# Designing a helical minibinder for a fungal thioredoxin domain

A binder that covers a patch of nonpolar side chains must also accommodate the charges, amides and exposed backbone around them. Shielding hydrocarbon from water is generally favorable, whereas burying a polar group without a partner is costly. The site considered here, on a thioredoxin domain-containing protein from Agaricomycetes, poses this problem across a surface built from strands, loops and helices.

Target sequence: MLGPVCVGSDLPIKVPVKEEAPDQEFKFETLTGKNVIIGVPGAFTGTCTRQIPGYVELYEKFKEKGVKDIYVVAVNDVFVMKAWKDSFGPNAAPLRFIADDKGAFTGALGLLFDASARLGSPRSKRHVLITQDTTVEQVIVEQVASELTVTAADKVLAFV

Starting binder sequence: DEERRRRYLREMRDILREFVEPDRVEEIIRNLRRFSVDELRQLLAQYRYAREQRRRRQRRASQ

All structures and all gains or losses in binding described here come from computation, not experiment.

The starting minibinder has 63 residues and meets the target with three helices and a loop. Helix 1 reaches target V7, while helix 2 and the following loop lie against target K155, A158 and F159. Helix 3 runs past target V150, Q143 and V141 toward P4 and C6. Each design carries one mutation and is compared with its parent, the best design up to that point.

## Around the target's C-terminus

The R24K design scores below its parent, and the mutation is discarded. Binder R24, in helix 2, hydrogen bonds to the backbone of target F159 and V160. Lysine keeps the bond to V160 but loses the one to F159, and its positive charge still lies near that of target K34. The likely difference is that arginine's broad guanidinium group can bridge neighboring backbone acceptors more readily than lysine's single amino group.

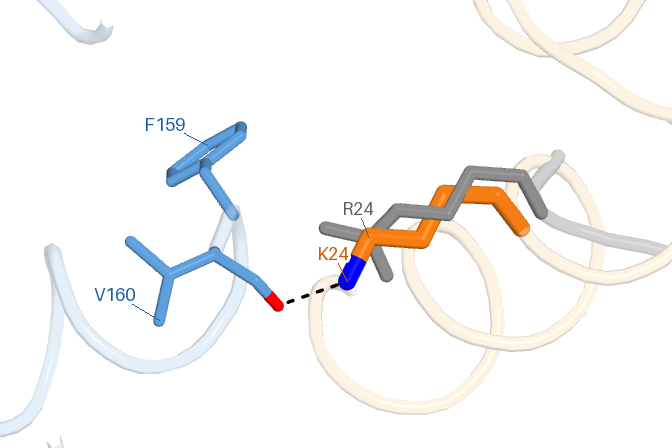
Binder mutation R24K beside target F159 and V160, with the old side chain in gray, the new one in orange and target residues in blue. The close-ups each come from a single predicted structure, whose polar contacts are dashed; only those that persist from model to model count as bonds in the text.

With Y47E, in helix 3, the modelled interaction gets far weaker. Binder Y47 only grazes target Q138 and F159, yet the glutamate variant cannot be placed reliably on the target. Such light contacts do not explain so large a loss, although exchanging an aromatic ring for a carboxylate beside a nonpolar surface may be costly. The starting design remains the parent.

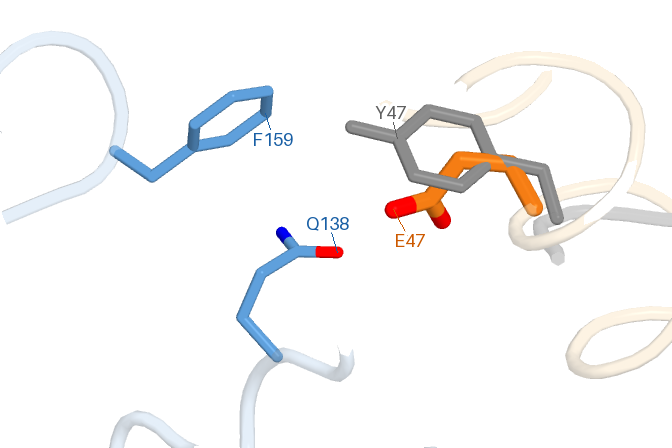
Binder mutation Y47E with target Q138 and F159.

## Helix 3 and the supporting helices

A45I scores above the parent and is carried forward. The alanine at this helix 3 position makes no persistent contact with the target, whereas isoleucine reaches target Q143. Although glutamine ends in a polar amide, its methylene groups offer a surface for nonpolar contact. The larger side chain probably helps by covering a part of this target loop that a methyl group cannot reach.

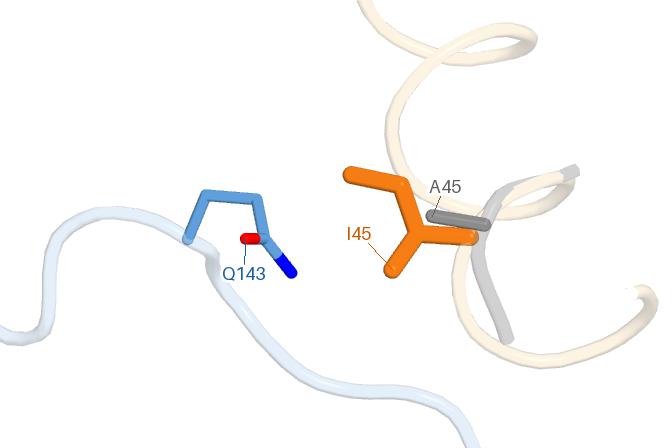
Binder mutation A45I with target Q143.

M12L, made on the new parent, leaves the modelled interaction essentially unchanged. Neither methionine nor leucine at this helix 1 position engages the target consistently. Elsewhere, binder Y47 settles against target F159, while binder N31 loses a hydrogen bond to the backbone of target A158 and binder L43 loses contact with target I140. These shifts may offset one another, and M12 is retained.

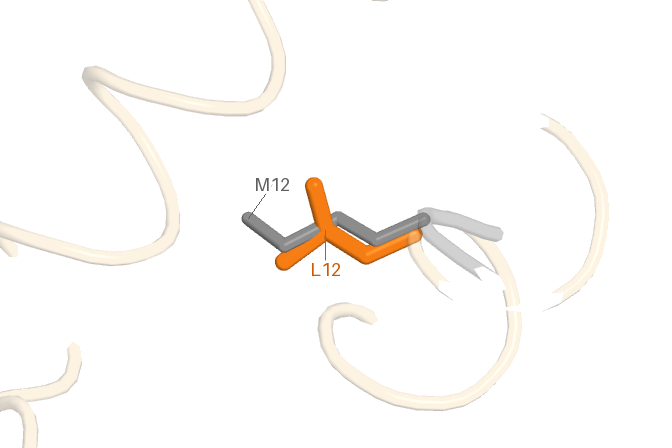
Binder mutation M12L, with no target residue near enough to draw.

Y47E, now combined with A45I, scores far below the parent. The tyrosine again lies only lightly against target Q138 and F159, and glutamate again leaves the position of the binder uncertain. The added contact from binder I45 evidently does not compensate, so Y47 stays.

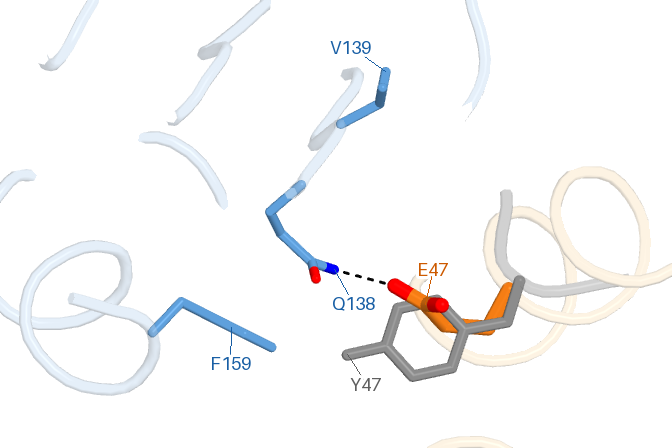
Binder mutation Y47E with target Q138, V139 and F159.

In helix 2, V25A scores about level with the parent. Neither valine nor alanine has a lasting contact with the target, so removing two methyl groups appears to cost the interface nothing. It also offers no advantage and is not kept.

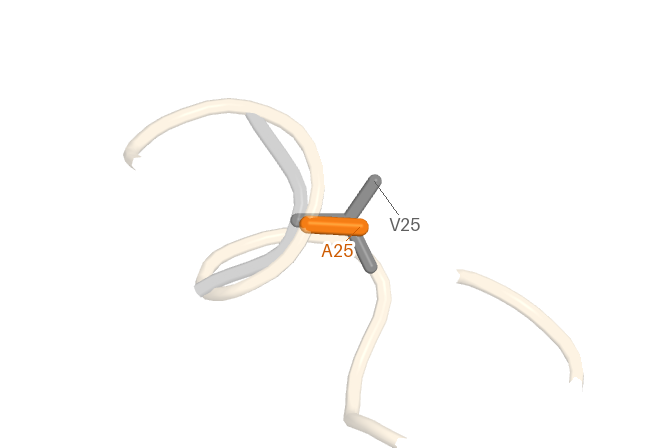
Binder mutation V25A, with no target residue within drawing range.

## Helix 3 along the target's strand

The modelled interaction gets stronger with L43I, which joins A45I in the parent. Binder L43 lies against target I140, V150 and F159, and isoleucine keeps V150 and F159 while giving up I140. Its neighbors make new contacts: binder Q42 with target V150, and binder Q46 with target V139.

Leucine and isoleucine have the same atoms, but isoleucine branches closer to the backbone. That change of shape may let helix 3 sit more snugly on the target. A mutation must therefore be judged across the whole interface, since the altered residue can lose a contact while the design improves.

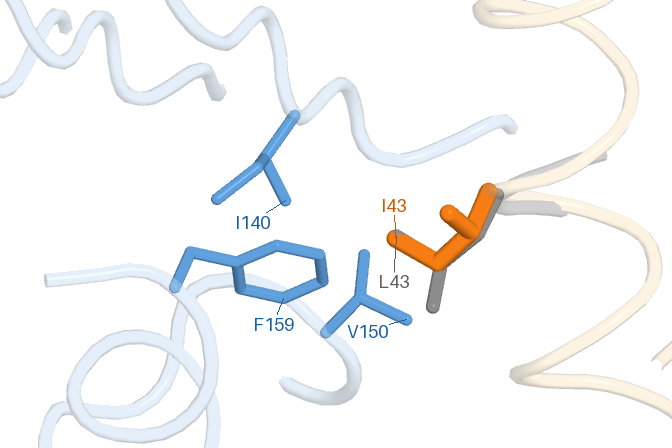
Binder mutation L43I with target I140, V150 and F159.

On the parent carrying both isoleucines, Y47E makes the modelled interaction much weaker and is rejected. Here binder Y47 hydrogen bonds to target Q138, and its replacement yields no dependable model of the complex. Loss of that bond cannot be the whole explanation, because the mutation is also very damaging in parents that lack it. A need for the ring, or an intolerance of negative charge, would fit all three backgrounds.

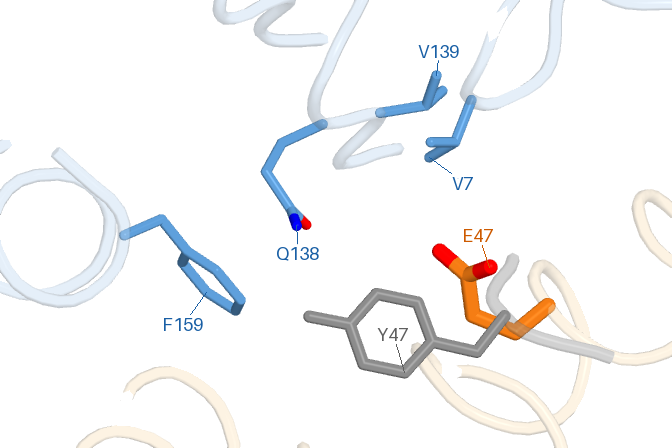
Binder mutation Y47E with target V7, Q138, V139 and F159.

Q46I scores far below the parent. Binder Q46 rests against V139 and V141 on the target's strand. In the variant, the binder adopts a different placement, with I46 against target P53, V56 and F88. Isoleucine might seem a natural partner for two valines, but the original arrangement may depend on glutamine's reach or its polar tip. The new contacts do not represent an improved fit at the original site, and Q46 is kept.

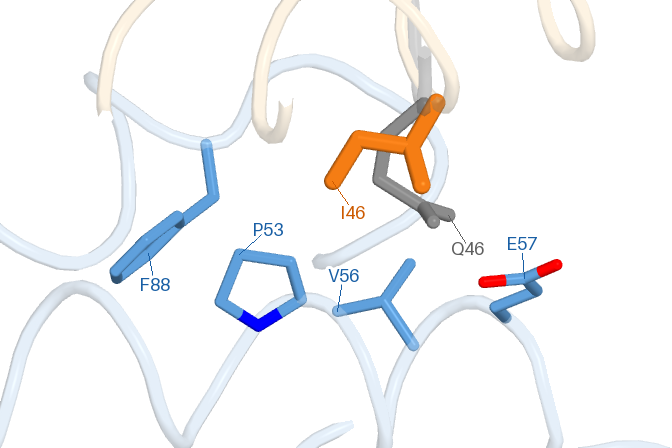
Binder mutation Q46I with target P53, V56, E57 and F88, the old binder being superimposed on the new placement.

## The V7 contact and the surface of helix 2

F19L makes no appreciable difference to the modelled interaction. Binder F19, in helix 1, touches target V7, and leucine preserves that contact, which suggests that an aromatic ring is not essential here. Meanwhile, binder R24 loses its hydrogen bond to the backbone of target V160 but also escapes the like charge of target K34, changes that may balance. The parent keeps F19.

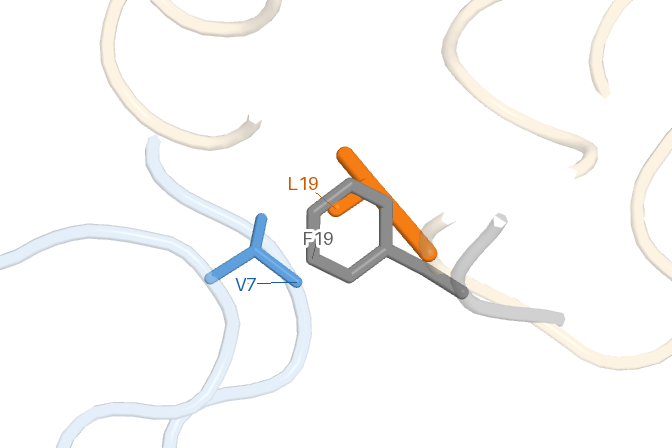
Binder mutation F19L with target V7.

The I29V design scores much like the parent and is not adopted. This helix 2 position has no regular contact with the target before or after the mutation. Valine retains isoleucine's branching and nonpolar character, so the loss of one carbon probably disturbs little.

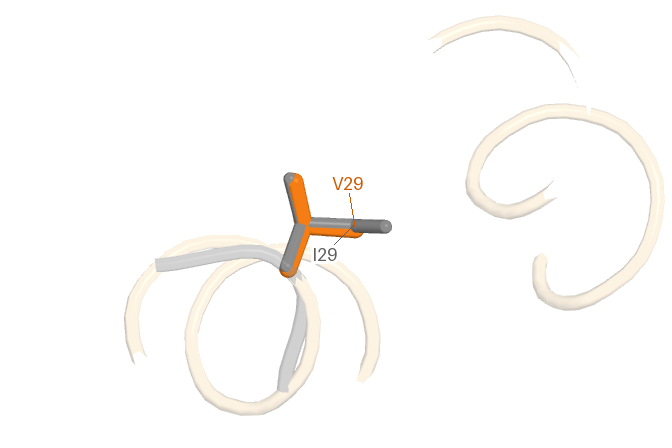
Binder mutation I29V, with no target residue close enough to show.

F19Q weakens the modelled interaction sharply. Glutamine fails to maintain the contact with target V7, and the losses spread: binder I28 parts from target F159, binder I45 parts from target Q143, and binder Y47 loses its hydrogen bond to target Q138. Since leucine is tolerated and glutamine is not, position 19 appears to need a nonpolar side chain, perhaps to help hold the other helices in place. Phenylalanine remains.

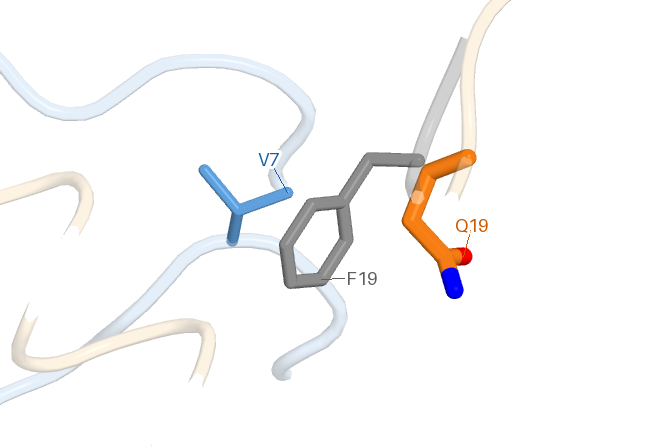
Binder mutation F19Q with target V7.

With E26D, the design scores about the same as the parent. The mutation shortens a helix 2 side chain while conserving its negative charge, and neither form makes sustained contact with the target. The parent is unchanged.

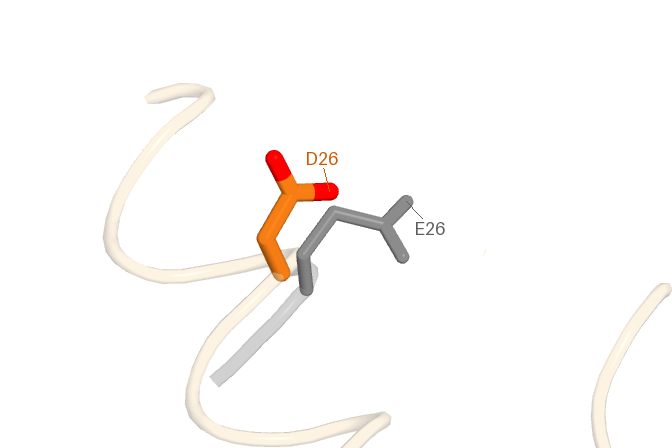
Binder mutation E26D, with no target residue near enough to appear.

## The binder's loop and the helix that follows

F35M scores far below the parent and is dropped. From the loop between helices 2 and 3, binder F35 nestles against target K155, A158 and F159. Its ring can meet the hydrocarbon stem of the lysine, the alanine methyl and the target's own ring together. With methionine, no trustworthy bound arrangement emerges, suggesting that a flexible nonpolar chain cannot replace this broad, rigid surface.

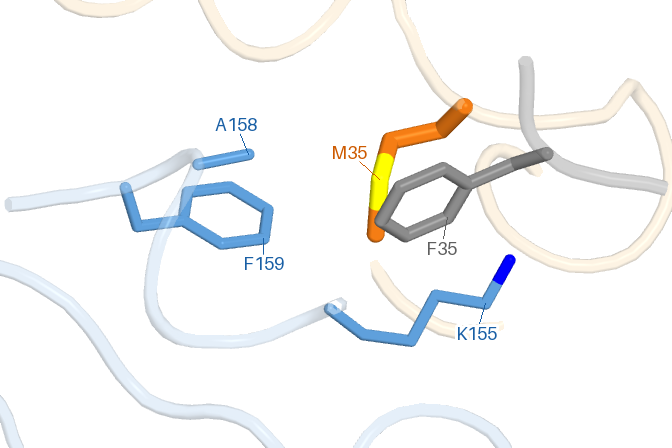
Binder mutation F35M with target K155, A158 and F159.

The modelled interaction also gets much weaker with Q46K. Where binder Q46 lies across target V139 and V141, the lysine variant has no well-defined placement. Lysine has ample length but would bring a charge to the two valines. Together with Q46I, this suggests a preference for a neutral side chain that is slender near the backbone, and glutamine stays.

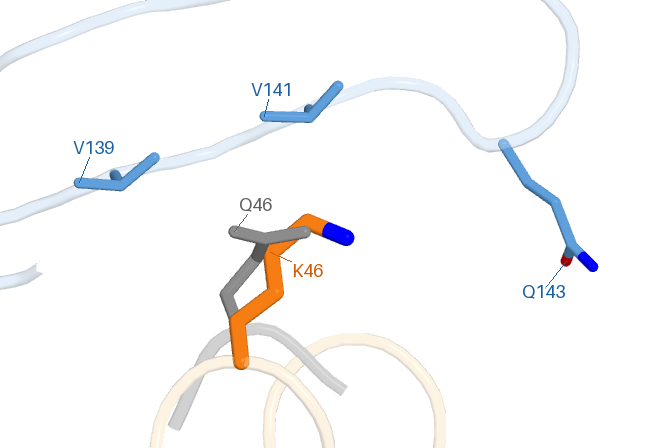
Binder mutation Q46K with target V139, V141 and Q143.

Back in the loop, F35L falls far below the parent. The phenylalanine's contacts with target K155, A158 and F159 give way to a complex that cannot be modelled with confidence, so F35 is retained. The same exchange is tolerated at binder position 19, which shows that whether a mutation is conservative depends on its surroundings. Leucine may suffice against a valine yet be too small, or insufficiently flat, for this wider patch.

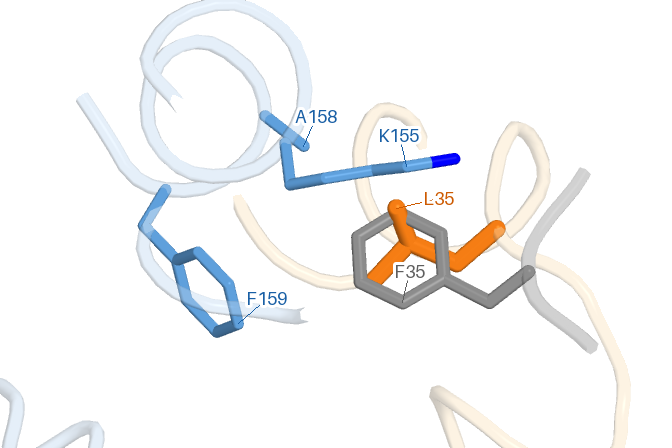
Binder mutation F35L with target K155, A158 and F159.

Y49W, in helix 3, scores on a par with the parent. Binder Y49 lies against target P4 and C6 and hydrogen bonds to the P4 backbone. Tryptophan, also an aromatic hydrogen bond donor, preserves these interactions and extends to target G3. The extra contact brings no clear predicted benefit, and tyrosine is kept.

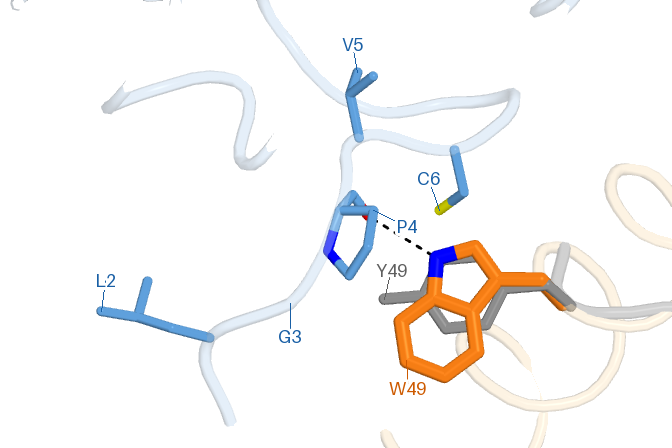
Binder mutation Y49W with target L2, G3, P4, V5 and C6.

F35P makes the modelled interaction far weaker and is discarded. The ring that meets target K155, A158 and F159 is gone, and the binder's location becomes uncertain. Proline may also distort the loop by restricting its backbone. However, methionine and leucine fare poorly without that restriction, so loss of the aromatic ring is the simplest shared explanation.

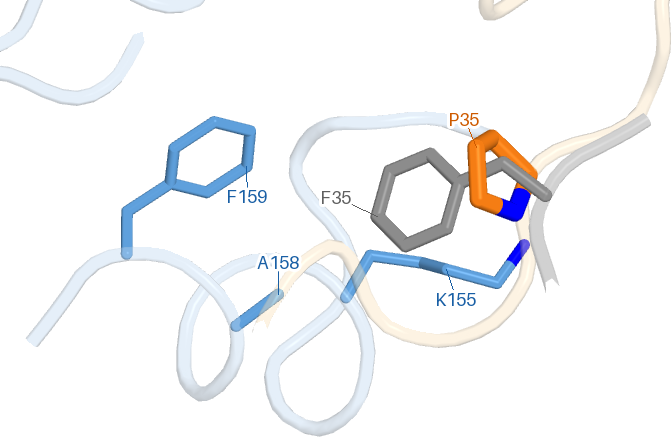
Binder mutation F35P with target K155, A158 and F159, the variant being superimposed on the earlier design's placement.

## The interface as a whole

The best design carries L43I and A45I. It scores far above the starting binder, and its interface is predicted with confidence.

Final binder sequence: DEERRRRYLREMRDILREFVEPDRVEEIIRNLRRFSVDELRQILIQYRYAREQRRRRQRRASQ

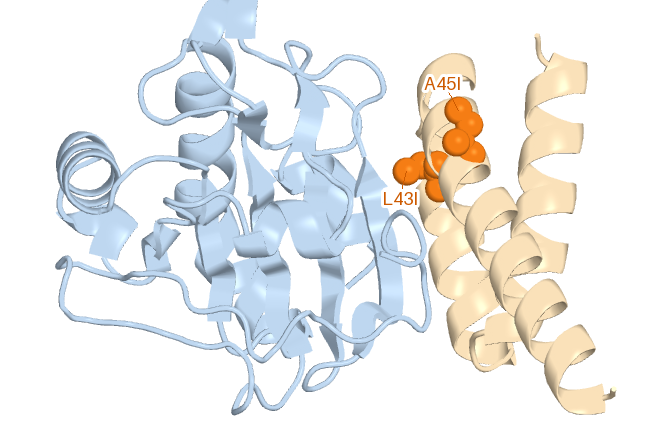
The final complex, with the target in pale blue, the binder in pale orange and the side chains introduced by L43I and A45I as orange spheres.

The predictions favor a nonpolar center around target F159, supplied by binder I28, L32, F35 and I43. Phenylalanine is preferred at binder position 35 over every alternative tried. Isoleucine is favored at 43, against target V150 and F159, and at 45, where it reaches target Q143. Binder position 19 calls for a sizable nonpolar group, phenylalanine or leucine, against target V7.

Around this center, the models favor binder R24 for the target's C-terminal backbone, binder Q46 and Y47 along its strand, and tyrosine or tryptophan at binder position 49 beside target P4. Salt bridges from binder E27 and E39 to target K65 and K155, respectively, persist, although their contributions are untested.

The changes to avoid in the binder are removing the ring at 35, placing glutamine at 19, introducing lysine at 24 or 46, and using isoleucine at 46 or glutamate at 47. Modest mutations at 12, 25, 26 and 29, which lack lasting target contacts, leave predicted binding about where it was.